The target is the cobalamin biosynthesis protein CbiX from a Betaproteobacteria bacterium.

Target sequence: MNSSKALQDHQRPAIVLLAHGSKNTAWREPFDRFIADLQTDPELPVIRLAFIEHCEPLLEDVLEVLFTQKCQTIHIQPLLISGGFHLEVDVPTRLQHWRESHPEIDISLDKVLLEHALMRQAIRTIVKQQ

Starting binder sequence: MSKKELFKEKRELIKFMGKTFQIIGASKDFIFIVALDIIVGFLGKDYADKVMEEFNPENIDNMSYEELLEKIEEILEKEIS

Modelled complex:
């Protein structure tokens, strides 16, 4: 990605993929490869990876970078099958706190992967095949 | 439910989800990410970290989808037994 694309992305929603982190330094490698593959599609916006905990960049680190880049709208897509405590309590609480310091930014937290219609359709297809 | 019984159940879930994503064309890296998340959610982070300690992600490109899922299973079975 070049700096020209980064400047234009503040006019579009910034996309944050949010994952579990780990203190294991190899943990992020499959995530990094996945994002690199997504970014070969020039129709996709710039996508950033953030971790809930244990390794950088944390969610708040990525949010602050996007703020300094003048992004006005941030969309967070969890890379989680189900949310549990992190998506019911932890992340929403941290987002509320961050929003209080940055009231001008529009932040949305999307549903977990299993709740998306496309994911449910894929499951239906497999079940129909037996 | 015992941890051994829970592992057997979630192993089948990981296989099912991996096959599902394979059919719709997802990359093996994405399938591995999904498996890690299932492991974290139902078995705990320690087990997911163990998979990462014993699995070299660079090998993903050289494996079939089935070989990848079998390797994850092998690592987890060692930890349960």
């Amino acid at each position: 990605m070049n700096s020209s694309k980064a400047l234009q992305d503040h006019q579009r929603p910034a996309i944050v993929l949010l994952a579990h982190g780990s203190k294991n330094t190899a943990w992020r490698e499959p995530f990094d490869r996945f994002i690199a593959d997504l970014q070969t599609d020039p129709e996709l916006p710039v996508i950033r990876l953030a971790f809930i905990e244990h390794c950088e960049p944390l969610l708040e680190d990525v949010l602050e970078v996007l703020f300094t880049q003048k992004c006005q709208t941030i969309h967070i897509q969890p890379l989680l099958i189900s949310g549990g405590f992190h998506l019911e309590v932890d992340v929403p609480t941290r987002l509320q706190h961050w929003r209080e310091s940055h009231p001008e930014i529009d932040i949305s937290l999307d549903k977990v992967l299993l709740e998306h219609a496309l994911m449910r359709q894929a499951i239906r297809t497999i079940v129909k095949q037996q | 439910m015992s941890k051994k019984e829970l592992f057997k159940e979630k192993r089948e879930l990981i296989k099912f989800m991996g096959k599902t994503f394979q059919i719709i064309g997802a990359s093996k890296d994405f399938i591995f990410i999904v498996a890690l998340d299932i492991i974290v959610g139902f078995l705990g982070k320690d087990y997911a970290d163990k998979v990462m300690e014993e699995f070299n992600p660079e090998n993903i490109d050289n494996m079939s989808y089935e070989e990848l899922l079998e390797k994850i299973e092998e690592i987890l079975e060692k930890e349960i037994s």

All structures and changes in binding described here are predictions, not measurements.

If the binder takes on F16→N + I60→V, its engagement with the target will likely be impaired. The starting design remains the baseline. There, F16 rests against the target's I123 and I126, while I60 only grazes the target's R33. The candidate has no reliable pose, but putting a polar asparagine against two isoleucines is a plausible cost.

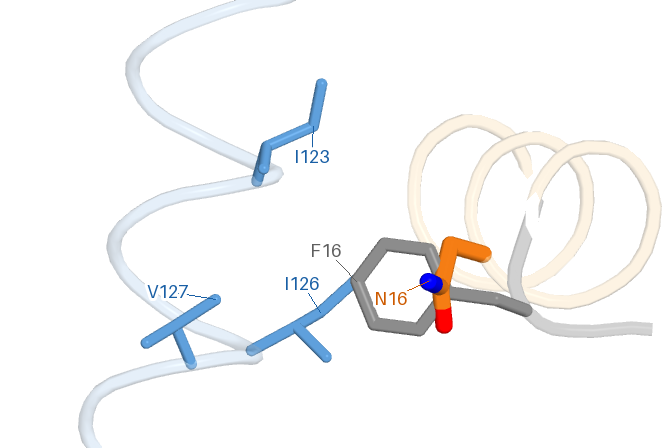
F16→N near the target's I123, I126 and V127, with the old side chain in gray, the new one in orange and target residues in blue. These views use one predicted model apiece and draw its polar contacts as dashes; only those that persist from model to model count as bonds in the text.

The A48→Y + P57→N candidate's predicted grip is far looser than before, and it cannot be placed with confidence. In the baseline, little A48 in the third helix sits against the target's W27, and P57 meets the target's E29 and P30. Tyrosine may be too bulky here, though losing the proline could also matter.

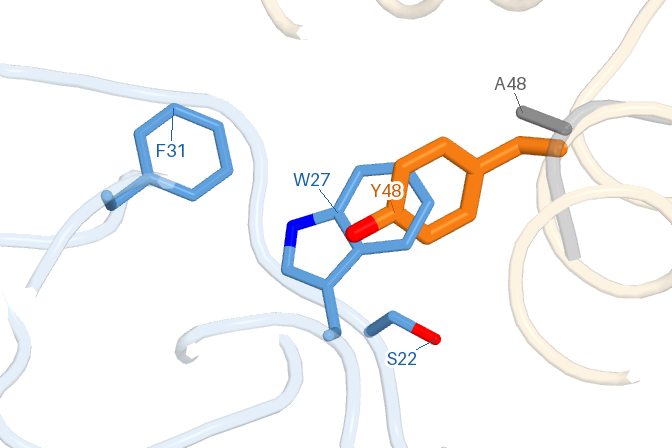
A48→Y, laid onto the baseline's pose, with the target's S22, W27 and F31.

The D49→E candidate's affinity is estimated to be close to the baseline's, so it is not kept. The longer acid retains the hydrogen bond to the target's S22 and reaches its W27. Elsewhere, the binder's K45 gains a salt bridge to the target's E53, while the binder's M52 and P57 each loosen their hold. These changes may cancel.

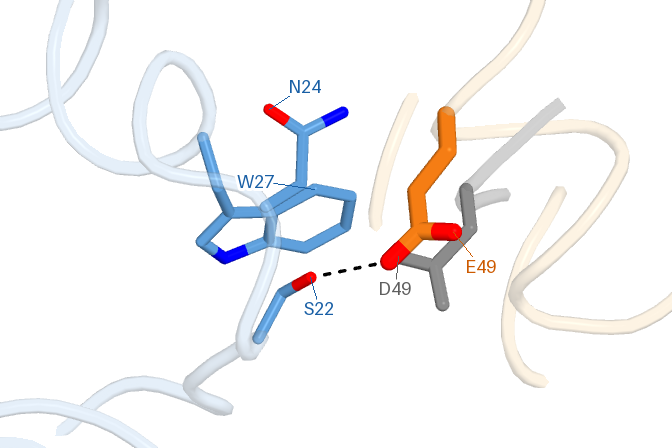
D49→E beside the target's S22, N24 and W27.

For F32→Y + I33→L + D61→L, the computed verdict is a much weaker binder, with no dependable pose. In the baseline, F32 touches the target's P30, I33 nestles among its P30, F31 and F34, and D61 forms a salt bridge with its R33. Even leucine, an isomer of isoleucine, could fit such a hollow poorly, but the three mutations cannot be separated.

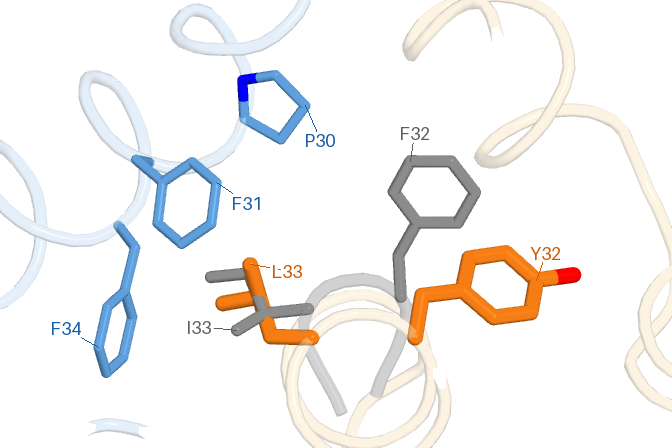
I33→L and F32→Y with the target's P30, F31 and F34.

The model suggests that E12→S + F21→L leaves affinity higher than before, and this becomes the baseline. Binder position 12 makes no lasting contact either way, and L21 meets the target's M119 as phenylalanine did. The binder's I24 now reaches the target's L118, and its K45 pairs with the target's E53. A smaller side chain may let the first helix settle better, though neither mutation is tested alone.

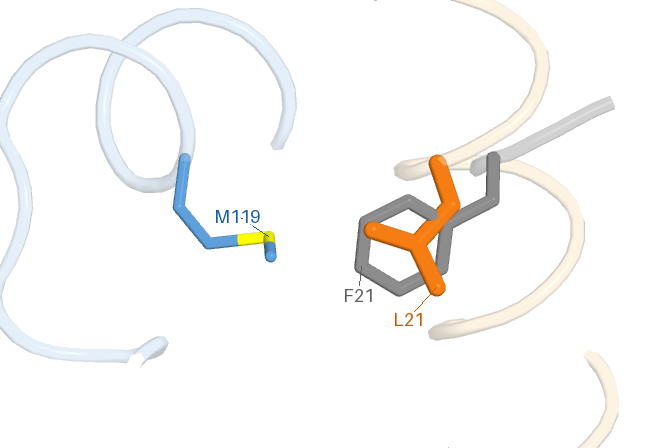
F21→L against the target's M119.

With I33→W + D49→H + M52→I, the prediction is a large regression from the baseline, and the pose is uncertain. Tryptophan probably overfills the hydrophobic hollow that I33 occupies. The candidate also alters D49, which hydrogen-bonds to the target's S22, and M52, which covers the target's W27 and P30, so the cause may be shared.

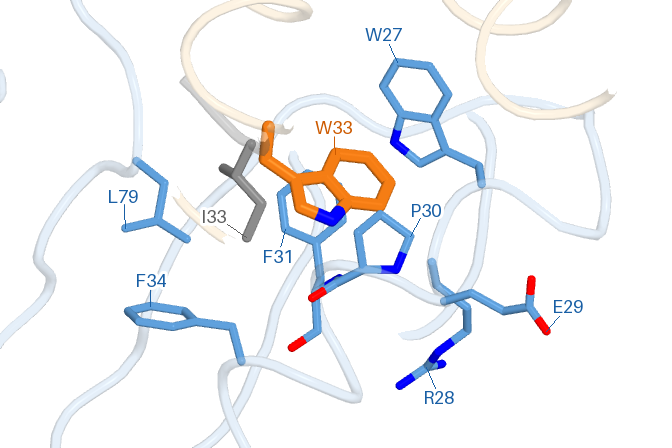
I33→W, laid onto the baseline's pose, among target residues including W27, P30, F31 and F34.

If the binder adopts K45→L, its engagement is expected to be enhanced, and the mutation joins the baseline. Lysine offered a hydrogen bond to the backbone of the target's G21 and a salt bridge to the target's E53. Leucine gives up both and lies against the target's S22 and W27. Covering the tryptophan ring seems to be worth more than those polar links, which must compete with water.

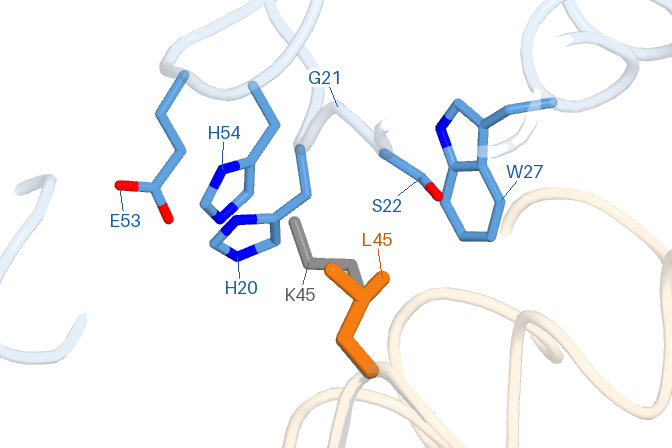
K45→L with target residues including G21, S22, W27 and E53.

The modelled grip of D29→A + D49→E is looser than the baseline's, so both are dropped. Alanine still touches the target's F34 but loses the salt bridge to its R33. E49 keeps the bond to the target's S22 and adds contact with its N24 and W27. Since D49→E alone was neutral on an earlier baseline, the lost charge pair is the likelier cause.

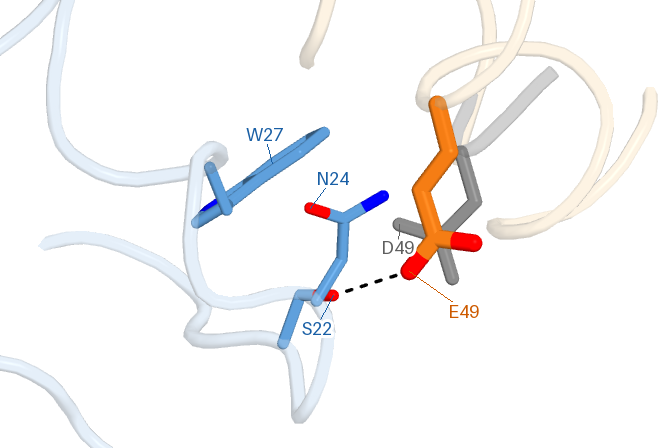
D49→E near the target's S22, N24 and W27.

For S27→D + I33→T + D49→I, estimated affinity is far below the baseline's, and no trustworthy pose emerges. The binder's S27, in a loop, only brushed the target's F34. Threonine brings a hydroxyl into the oily site held by I33, and isoleucine at binder position 49 cannot hydrogen-bond to the target's S22. Either mismatch could contribute.

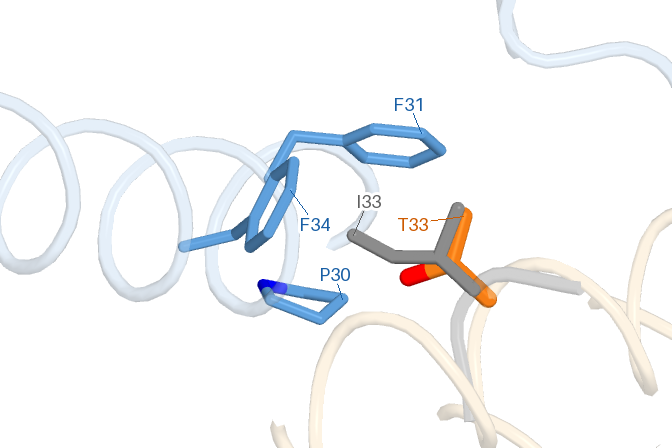
I33→T, laid onto the baseline's pose, with the target's P30, F31 and F34.

The predicted verdict on K15→R + D49→E is an equivalent binder, and the baseline stands. Neither lysine nor arginine at binder position 15 engages the target steadily. E49 again bonds to the target's S22 and leans on its W27. The binder's I33 gains the target's L79, but its M17 and L45 lose the target's M119 and S22 respectively, which looks like an even trade.

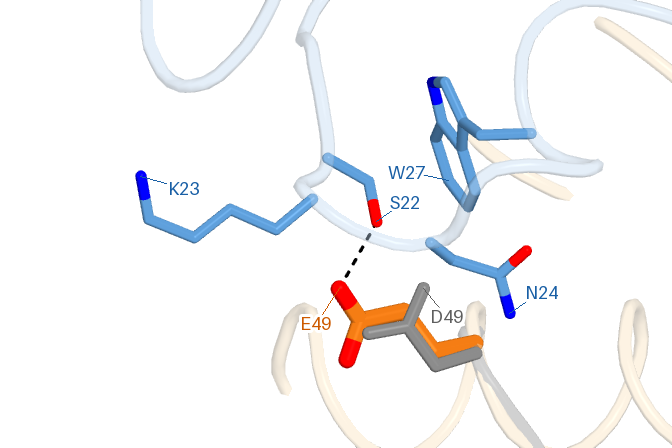
D49→E with the target's S22, K23, N24 and W27.

The model suggests that T20→A + G41→N + M52→N raises affinity, and all three enter the baseline. A20 only skims the target's A122, I123 and I126, where threonine packed, and N41 just reaches the target's S82. N52 gives up the target's W27, keeps its P30 and hydrogen-bonds to the backbone of its A26. The binder's D49 and E53 also pick up the target's N24, and its P57 meets the target's R33. A better polar fit along the third helix may help, but no mutation is isolated.

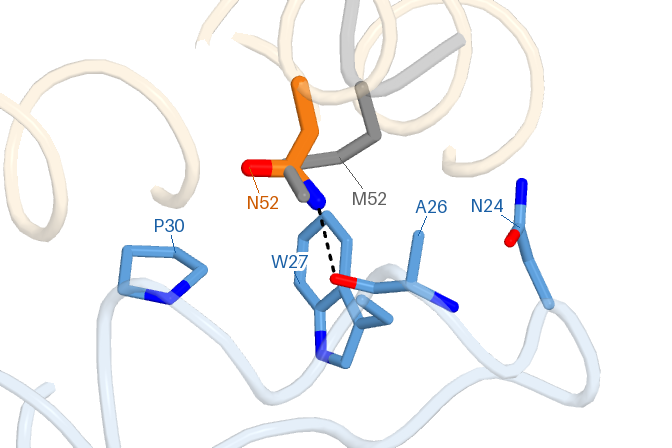
M52→N with the target's N24, A26, W27 and P30.

With N52→V, the prediction is no change from the baseline, so asparagine stays. Valine trades the backbone hydrogen bond for packing against the target's A26 and W27. Meanwhile, the target's I81 loses the binder's V34 and I38 but gains its M17. The hydrogen bond therefore appears dispensable when a compact nonpolar side chain takes its place.

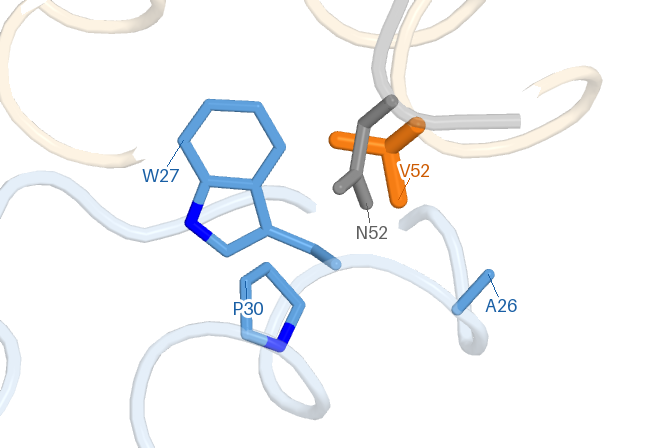
N52→V beside the target's A26, W27 and P30.

If the binder takes on I24→L, its engagement will likely be preserved, and the baseline is unchanged. Leucine retains the target's L118 and A122 and adds its M119. This helical surface seems to accept either aliphatic shape, with no evident reward for the extra contact.

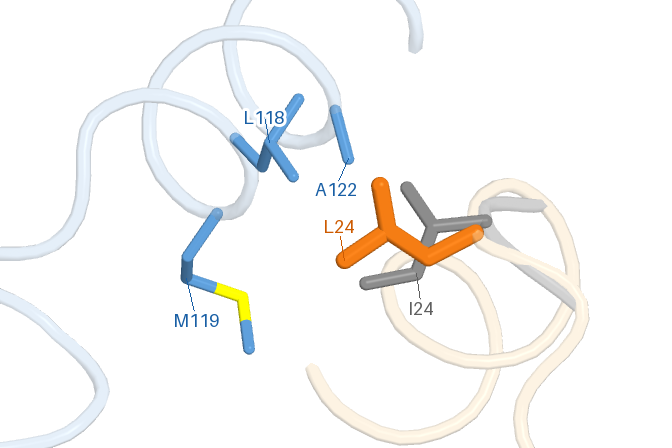
I24→L against the target's L118, M119 and A122.

The F30→L + D61→E candidate's computed grip is no tighter or looser than before, and it is set aside. L30 keeps the target's F34 but no longer reaches its L79 or L113, while E61 loses the salt bridge that aspartate made with the target's R33. The contacts do not explain why these losses are tolerated.

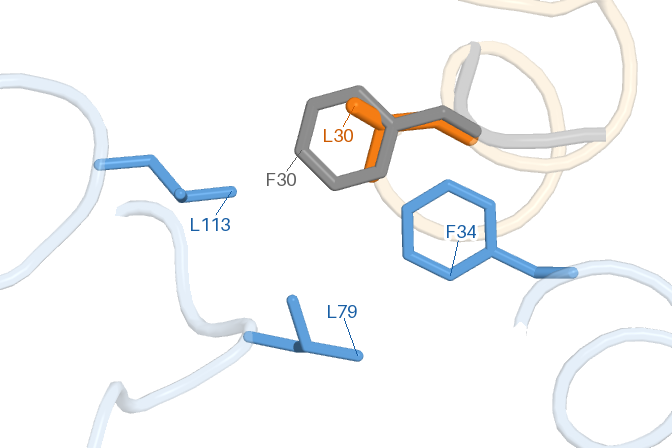
F30→L with the target's F34, L79 and L113.

The affinity of D49→E + N56→L is estimated to be near the baseline's, so neither is adopted. E49 holds the bond to the target's S22 and spreads onto its W27. L56, replacing a loop residue with no steady contact, touches the target's A26 and E29. The binder's V34 and I38 slip away from the target's I81, perhaps offsetting those gains.

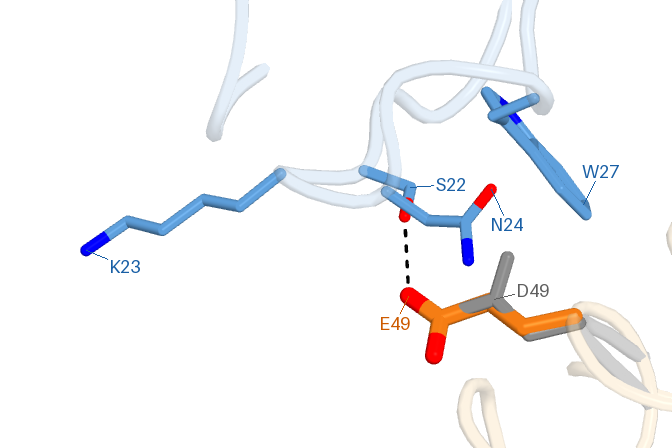
D49→E alongside the target's S22, K23, N24 and W27.

For I23→L, the modelled verdict is an equivalent binder, and isoleucine is retained. Leucine stays on the target's I126 and extends to its T125. The two side chains are similarly hydrophobic, which may be what matters at this position.

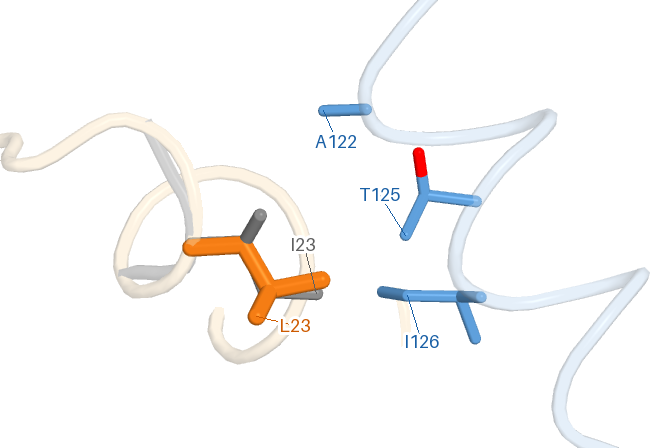
I23→L near the target's A122, T125 and I126.

The best design carries E12→S + T20→A + F21→L + G41→N + K45→L + M52→N and is predicted to bind far better than the starting one.

Final binder sequence: MSKKELFKEKRSLIKFMGKALQIIGASKDFIFIVALDIIVNFLGLDYADKVNEEFNPENIDNMSYEELLEKIEEILEKEIS

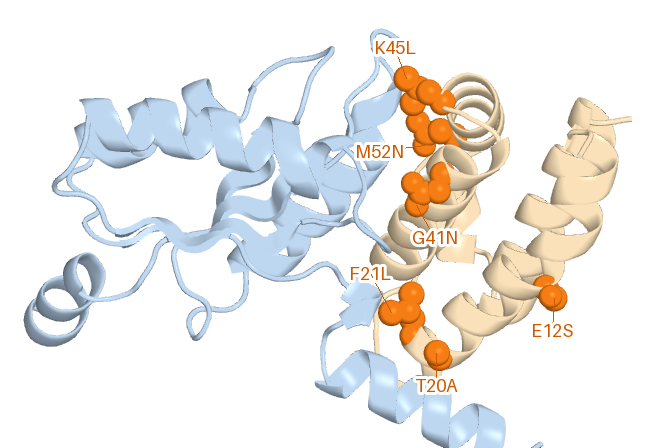
The final complex, with the target in pale blue, the binder in pale orange and side chains that differ from the start as orange spheres.

The predictions favor a binder that covers the target's hydrophobic patches with well-fitted side chains. On the first helix, F16, L21, I23 and I24 lie along the target's L118 to I126, and leucine serves equally at 23 or 24. On the second, I33 sits among the target's P30, F31, F34 and L79, while V34 and I38 meet its I81. On the third, the target's W27 appears to suit a nonpolar L45 and a small A48. Leucine at 45 is the one improvement traced to a single mutation.

Polar partners complete the modelled interface. The binder's D29 pairs with the target's R33, its D37 bonds to the backbone of the target's I81, and either aspartate or glutamate at 49 bonds to the target's S22. Binder position 52 accepts asparagine or valine, and the salt bridge from D61 seems less important than the one from D29.

The predictions argue against a polar residue at binder position 16, bulk at 48, removing the acid at 29 or 49, and replacing I33, although each warning comes from candidates with several mutations. They also suggest that extra contacts alone are a poor reason to expect tighter binding.